Designing an antibody against Hyperthermus butylicus RNA-free ribonuclease P

A lone phenylalanine sits among the arginines and glutamates of a mostly helical site on the target, RNA-free ribonuclease P from Hyperthermus butylicus. All structures and binding outcomes here are computed, and none comes from an experiment.

Target sequence: MAEARLQRLLRVYVLDTSALTDTRLRSLLGSGSLDEAVRRFAELIASVRIAYGVEVYMPPTVYEEARRFLLSNGVTVQSFEALAAWITIKPPTRHEIRIPASIVRDYVEEVRARLARGLRVAEEHVRRAFEAGGLYAAETASREARREKLGAIIRGLRERYREATRHGMLDSVEDLDAVLLALEVRGVLVSNDEGVRRFAEALGVISIDPPKFISVLQGLLRHSKTGGVAREEAHSTS

Starting antibody Fv: VH: EVQLLESGGGLVQPGGSLRLSCAASGFTFSDYAMSWVRQAPGKGLEWVSAISGSGGYTYYADSVKGRFTISRDNSKNTLYLQMNSLRAEDTAVYYCARHSEGVRDYYFDYWGQGTLVTVSS VL: NFMLTQPHSVSESPGKTVTISCTRSSGEIASDYVQWYQQRPGSSPTTVIYEDDQRPSGVPDRFSGSIDSSSNSASLTISGLKTEDEADYYCQSYDYDNYVVFGGGTKLTVL

In silico complex, binder last:
Amino acid sequence: MAEARLQRLLRVYVLDTSALTDTRLRSLLGSGSLDEAVRRFAELIASVRIAYGVEVYMPPTVYEEARRFLLSNGVTVQSFEALAAWITIKPPTRHEIRIPASIVRDYVEEVRARLARGLRVAEEHVRRAFEAGGLYAAETASREARREKLGAIIRGLRERYREATRHGMLDSVEDLDAVLLALEVRGVLVSNDEGVRRFAEALGVISIDPPKFISVLQGLLRHSKTGGVAREEAHSTS
Amino acid sequence: EVQLLESGGGLVQPGGSLRLSCAASGFTFSDYAMSWVRQAPGKGLEWVSAISGSGGYTYYADSVKGRFTISRDNSKNTLYLQMNSLRAEDTAVYYCARHSEGVRDYYFDYWGQGTLVTVSS
Amino acid sequence: NFMLTQPHSVSESPGKTVTISCTRSSGEIASDYVQWYQQRPGSSPTTVIYEDDQRPSGVPDRFSGSIDSSSNSASLTISGLKTEDEADYYCQSYDYDNYVVFGGGTKLTVL
């Protein structure tokens, strides 16, 4: 396989929100602030677009989520718009995308398994509340002490329930849109979310994490500096 | 009348590879998640890997991750385990096991007879 | 991942009752269902308890399972011991990432 043809096959990427919110982004881009990291990310994407025609996509739902996060965390509108100028915002064509029924069946079984675990967590915390509130002991404890104990049990229930039912699972429409767009455009999904990546890979979508994505783009630019060319047939010295 | 029949075990040197097969019959294979479970001679059961009914979701024990690959061919009703970079501690009887369905999703309701893998110099 | 710890061996006379424990090292025993498997010498495992305390069809009612949240353990109880109960017994559970965990196994000897 010719190097230029391989580089063309690595031309399309789809970002989910985690690609822009990954805490490692600042250090990987050598930046002291998130705003500076966003500007450097924009420069990186622009450079590979210009040198190799690398396309970066994002669904509108992911775009809006990422925008809210970044602006709320000190990124200026100017820096965000500089990044967005190099990203193609495109909704997946949901009504034309087909998913094998067996993949949907597997997803349903995963949901059922996680709901069963959530029920077990709930039952355990009901048992804890009953024991802590035992008719006799509850009558002797102060009202404040009983309220604090109940609050701690409820907080524990919420945390354990979330872990049991949602950890490592595709559970948002924004994440689904990123996967669907990657499937549609035959792009590589960029995400650090294990549930999102697992679902994408079940559909045959290649996925990488944000550190690997940055490494790949930086590697392309190093190749460009050593005399690479922008198109397949131009891999010669022309 | 559920039947699971493992094959492909044998003697192999450290660093070598083997591919195990499990032929399934008596049920709709693609509706069931499957696991490989191993048992070293004289030792207990150790879970190795699992795969969803479609084959789209795979799971691995830390001890085999990166070296073993579980797969299935639903058109042939066959479960596979590709074992690479074999080590002496991989020596075991390897069982094919079916996951229960419904509210019983997490127990192994049927097991094969097992196939012996020996990794020795 | 967590570990499930079982006694290495237990023994008891025919007609008596034995209890095999299965203690979870981290996380809560009640968070995930516990299964129990019986393995006779030279045979594949078979299920004797699933979902903490349920028996598959064909398993005698002298086999029972239970959960104790205060000791963070599960138990298999076999009453009216018979010589054919002599086997290895394994508990099994799941973590929230769908990893399957087996206990180390208990050899039951019926004297």

The prefixes H: and L: mark the antibody's heavy and light chains, each numbered sequentially, and target residues have no prefix. Each design is built on and compared with the reference, the best so far. The first reference is the starting antibody, which cannot be placed reliably on the target.

1. What happens on changing L:glutamate 28 to aspartate and L:serine 31 to aspartate, two CDR-L1 residues with no known contacts? Predicted binding stays just as poor. A shorter acid and an extra negative charge leave the pose unresolved, and neither is kept.

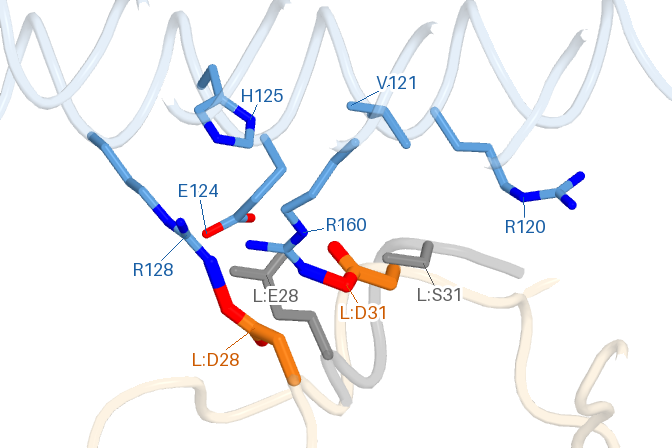
L:Asp28 and L:Asp31 are shown near Arg128 and Arg160, with old side chains gray, new ones orange and target residues blue. These views use one predicted model apiece and draw its polar contacts as dashes; the text goes by what most predictions agree on, which may be fewer bonds.

2. How does a larger ring fare in CDR-H2, with H:tyrosine 57 to tryptophan, where the tyrosine's partners are unknown? The design does as poorly in silico as the reference, with no dependable pose to interpret.

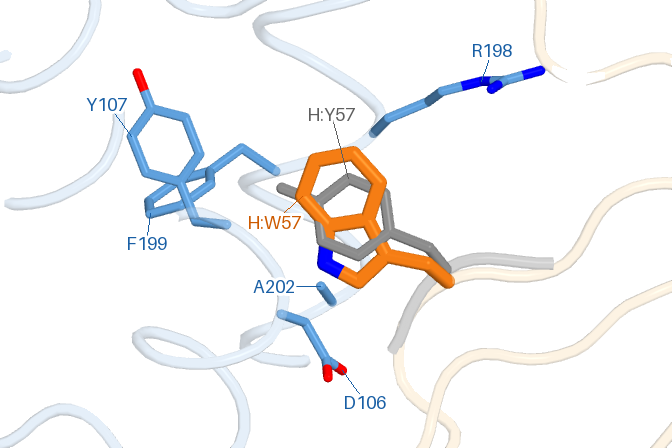
H:Trp57 replaces tyrosine near Asp106, Arg198 and Phe199.

3. What about L:aspartate 95 to tyrosine, which trades a CDR-L3 charge with no established partner for a ring? Again the prediction does not move. The placement remains uncertain, and the starting antibody stays the reference.

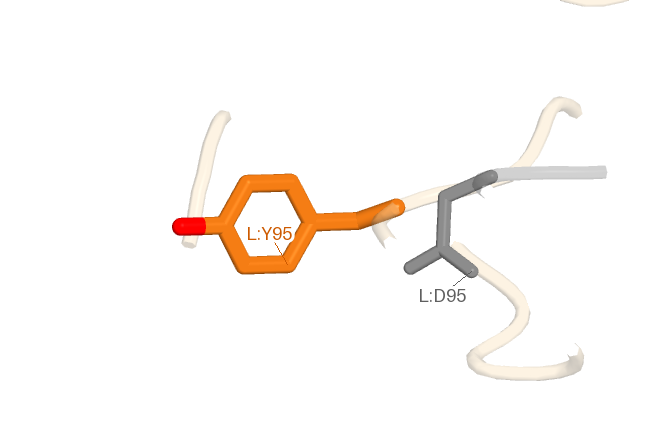
L:Tyr95 replaces aspartate, with no target residue near enough to draw.

4. What follows from combining H:tyrosine 57 to phenylalanine, L:glutamate 28 to aspartate and L:aspartate 32 to asparagine, all at positions without defined contacts? Predicted affinity increases greatly, and this becomes the reference. H:Phe57 nestles against Ile103, Asp106, Arg198, Phe199 and Ala202. L:Asn32 makes a backbone hydrogen bond with Arg120, while L:Asp28 grazes His125, Arg128 and Arg160. The partly nonpolar patch may suit a plain ring better than tyrosine's hydroxyl or tryptophan's bulk, but the three mutations arrive together, so none can claim the gain.

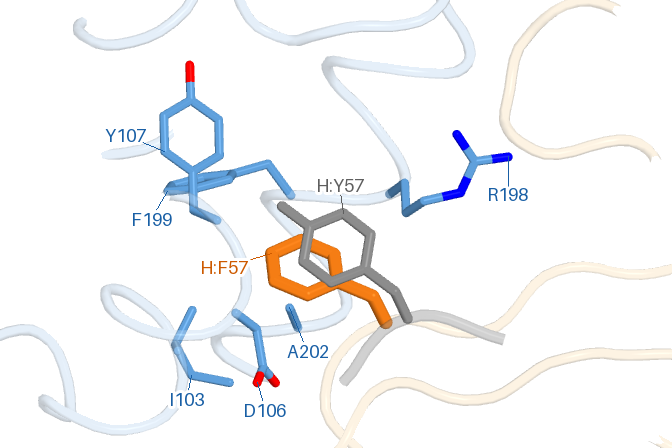
H:Phe57 replaces tyrosine among Ile103, Arg198, Phe199 and Ala202.

5. L:Gly27 only brushes Arg160, and L:Ser31 lightly meets Arg117, Arg120, Val121, Arg160 and Ala164. What comes of L:glycine 27 to lysine with L:serine 31 to aspartate? The predicted effect is about neutral, so the reference stands. L:Lys27 forms a salt bridge with Glu163, and L:Asp31 forms one with Arg160, but L:Asp97 loses its bridge to Arg114. The new pairs may only just repay the cost of shedding water.

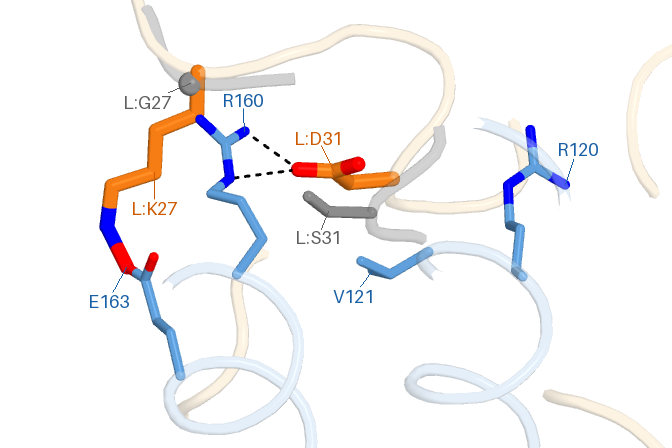
The mutations to L:Lys27 and L:Asp31 appear with Val121, Arg160 and Glu163.

6. In CDR-L1, L:Tyr33 rests against Arg120. What does L:tyrosine 33 to glutamine do? The design underperforms in silico and is dropped. Glutamine still meets Arg120, but probably offers its flat guanidinium group less than an aromatic ring does. Among other shifts, H:Phe57 loses contact with Ile103.

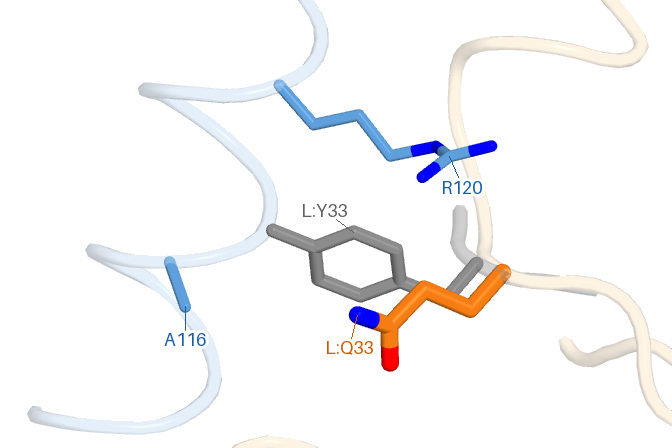
L:Gln33 replaces tyrosine beside Ala116 and Arg120.

7. In CDR-L3, L:Asp97 pairs with Arg114 and Arg198, and L:Asn98 hydrogen-bonds to Glu110 and Arg117. What if L:aspartate 97 to serine and L:asparagine 98 to aspartate accompany L:glycine 27 to lysine, near Arg160? Predicted affinity decreases, and the reference holds. The pose shifts, and although L:Lys27 pairs with Glu163, L:Ser97 only skims Glu194 and L:Asp98 has no stable partner. An amide plausibly fits between an acid and a base better than a carboxylate does, though this design does not isolate that mutation.

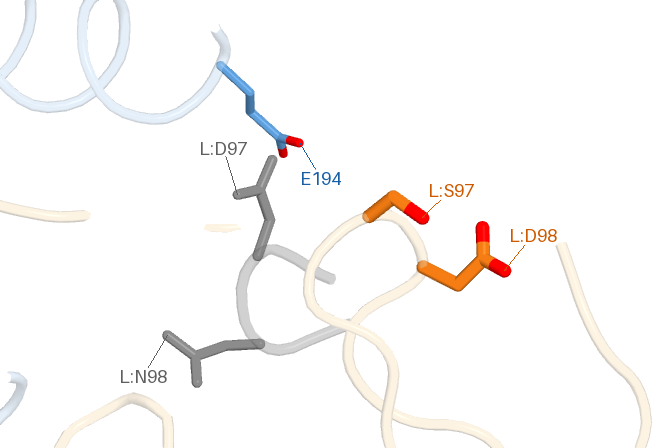
The mutations to L:Ser97 and L:Asp98 appear near Glu194, with the old antibody overlaid on the new pose.

8. H:Ser52, in CDR-H2, hydrogen-bonds to Asp106. How does H:serine 52 to lysine compare? It is computed to be favorable and joins the reference. The lysine lies along Asp106 and Glu110 and forms a salt bridge with the latter, while H:Ser54 gains contact with Ile103. A long, positive side chain seems well matched to these two acids, a helical turn apart.

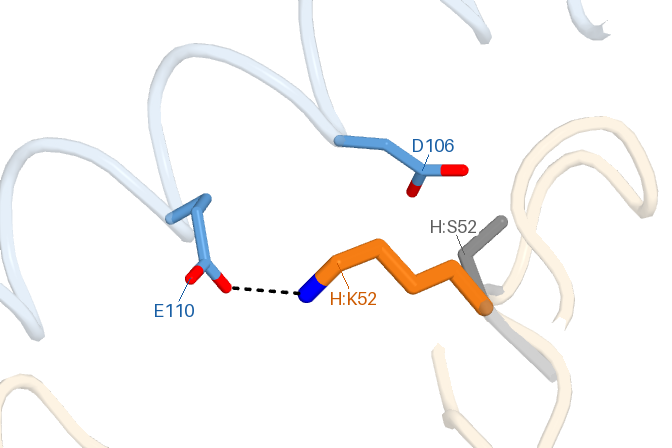
H:Lys52 replaces serine beside Asp106 and Glu110.

9. On this reference, what results from L:glycine 27 to lysine and L:serine 31 to aspartate, both still in faint contact around Arg160? Predicted affinity is essentially unchanged, and the pair is left out. The bridges to Glu163 and Arg160 return, perhaps offset by lost hydrogen bonds from L:Asn32 to Arg120 and from L:Asn98 to Glu110.

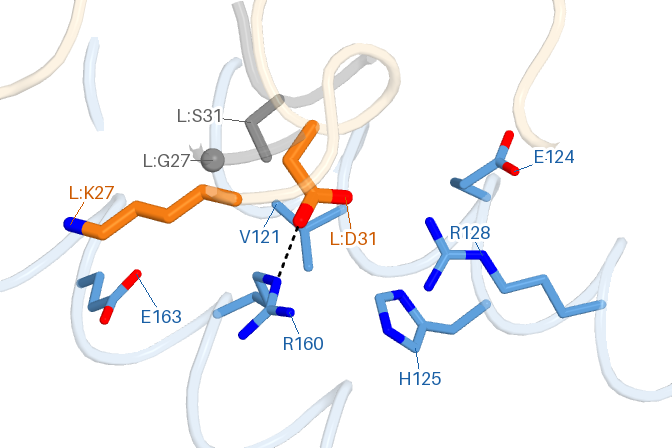
The mutations to L:Lys27 and L:Asp31 appear with Arg128, Arg160 and Glu163.

10. And L:serine 31 to aspartate alone, where the serine skirts Val121 and Arg160? It roughly ties the reference in silico and is not adopted. The aspartate leans on Val121 and pairs with Arg160, while other contacts come and go. It therefore seems unlikely that L:Lys27 was hiding a benefit.

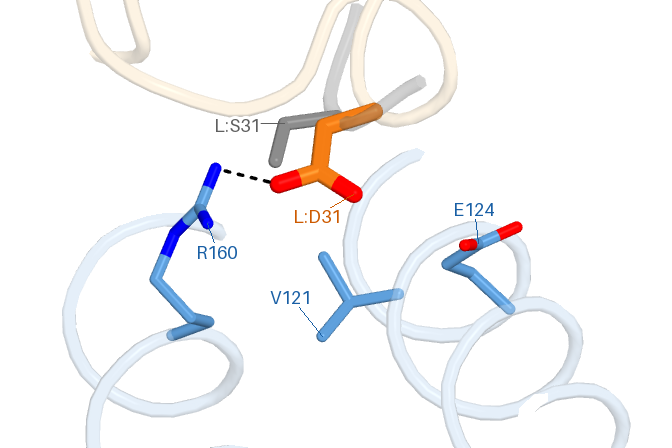
L:Asp31 replaces serine near Val121, Glu124 and Arg160.

11. H:Val103, in CDR-H3, lies against Arg112. What is the effect of H:valine 103 to aspartate? Computed binding hardly changes, so valine stays. The aspartate adds a salt bridge to Arg112 and a hydrogen bond between its backbone and that of Ala113. Desolvating the charge and losing the L:Asn32 bond to Arg120 may cancel these gains.

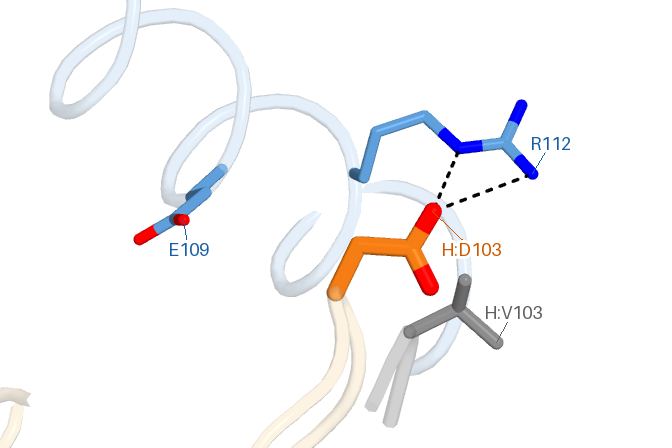
H:Asp103 replaces valine near Glu109 and Arg112.

12. L:Asp97 now pairs with Arg114 but also lies near the like-charged Glu194. What does L:aspartate 97 to serine do alongside L:glycine 27 to lysine and L:serine 31 to aspartate, at the loose contacts around Arg160? The predicted effect is negligible, and the reference is retained. Serine gives up both the attraction and the repulsion, which may balance. The bridges to Glu163 and Arg160 reappear, though L:Lys27 also approaches the positive charge of Arg160.

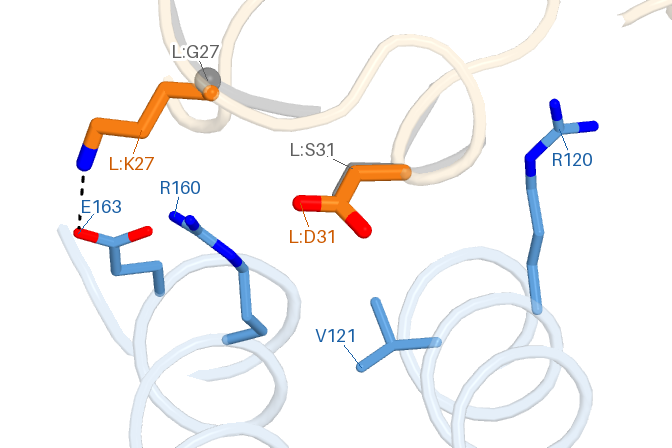
The mutations to L:Lys27 and L:Asp31 appear with Arg120, Arg160 and Glu163.

13. H:Thr58, in CDR-H2, scarcely reaches Arg198. What if H:threonine 58 to lysine is combined with L:aspartate 97 to serine, removing the acid between Arg114 and Glu194? This design outperforms the reference in silico and replaces it. H:Lys58 makes a backbone hydrogen bond with Arg198, and L:Ser97 lightly touches His167 and Glu194. The new bond and the relief of repulsion may both help. However, neither mutation is tested alone, and earlier designs with L:Ser97 show no gain.

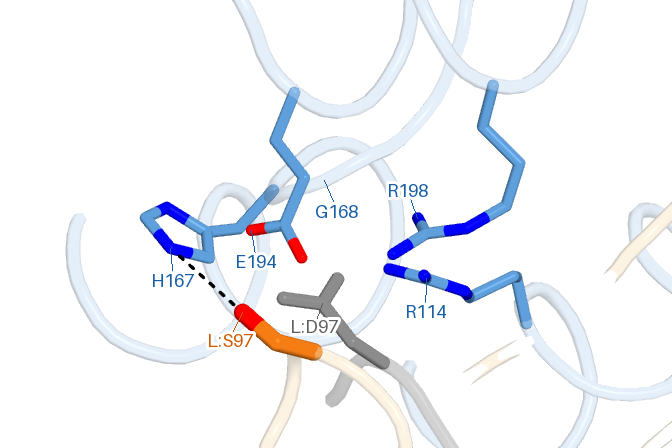
L:Ser97 replaces aspartate among Arg114, His167, Glu194 and Arg198.

14. L:Asp28 now forms a salt bridge with Arg128. Where does L:aspartate 28 to tryptophan lead? Predicted affinity stays about level, and aspartate remains. The ring spreads across Glu124, His125, Arg128 and Arg160, apparently trading a charge pair for packing of similar worth.

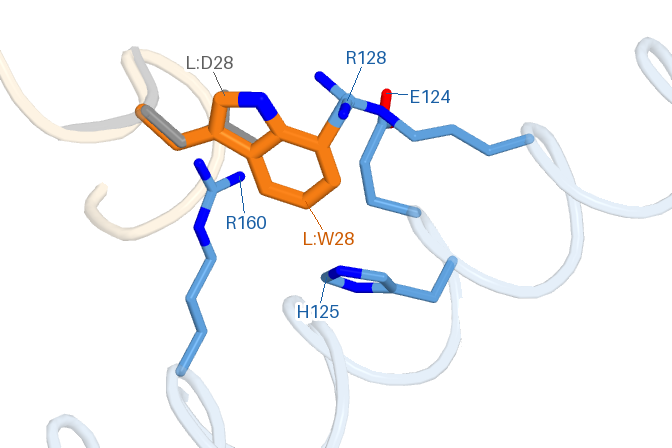
L:Trp28 replaces aspartate beside Glu124, His125, Arg128 and Arg160.

The best overall is design 13, whose predicted binding is far better than the start's and whose interface is modelled with confidence. It carries H:Lys52, H:Phe57, H:Lys58, L:Asp28, L:Asn32 and L:Ser97.

Final sequence: VH: EVQLLESGGGLVQPGGSLRLSCAASGFTFSDYAMSWVRQAPGKGLEWVSAIKGSGGFKYYADSVKGRFTISRDNSKNTLYLQMNSLRAEDTAVYYCARHSEGVRDYYFDYWGQGTLVTVSS VL: NFMLTQPHSVSESPGKTVTISCTRSSGDIASNYVQWYQQRPGSSPTTVIYEDDQRPSGVPDRFSGSIDSSSNSASLTISGLKTEDEADYYCQSYDYSNYVVFGGGTKLTVL

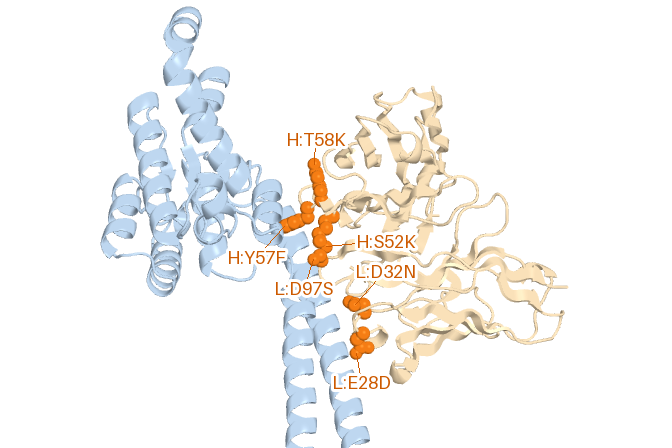
The final complex shows the target in pale blue and the antibody in pale orange, with mutated side chains as orange spheres.

The predictions favor a CDR-H2 with a plain aromatic ring at H:57, against Ile103, Phe199 and Ala202, and a long positive side chain at H:52, beside Asp106 and Glu110. They also favor lysine at H:58, with its backbone bond to Arg198, in combination with a small neutral residue at L:97.

The target's arginines are met by rings and acids: L:Tyr33 and L:Asp52 at Arg120, and L:Tyr94 and H:Asp105 at Arg117. The models argue against replacing the ring at L:33 with glutamine and, less certainly, against turning the amide at L:98 into an acid. Extra salt bridges from L:27, L:31 or H:103 bring no clear predicted gain, so a nearby opposite charge is not reason enough for a mutation.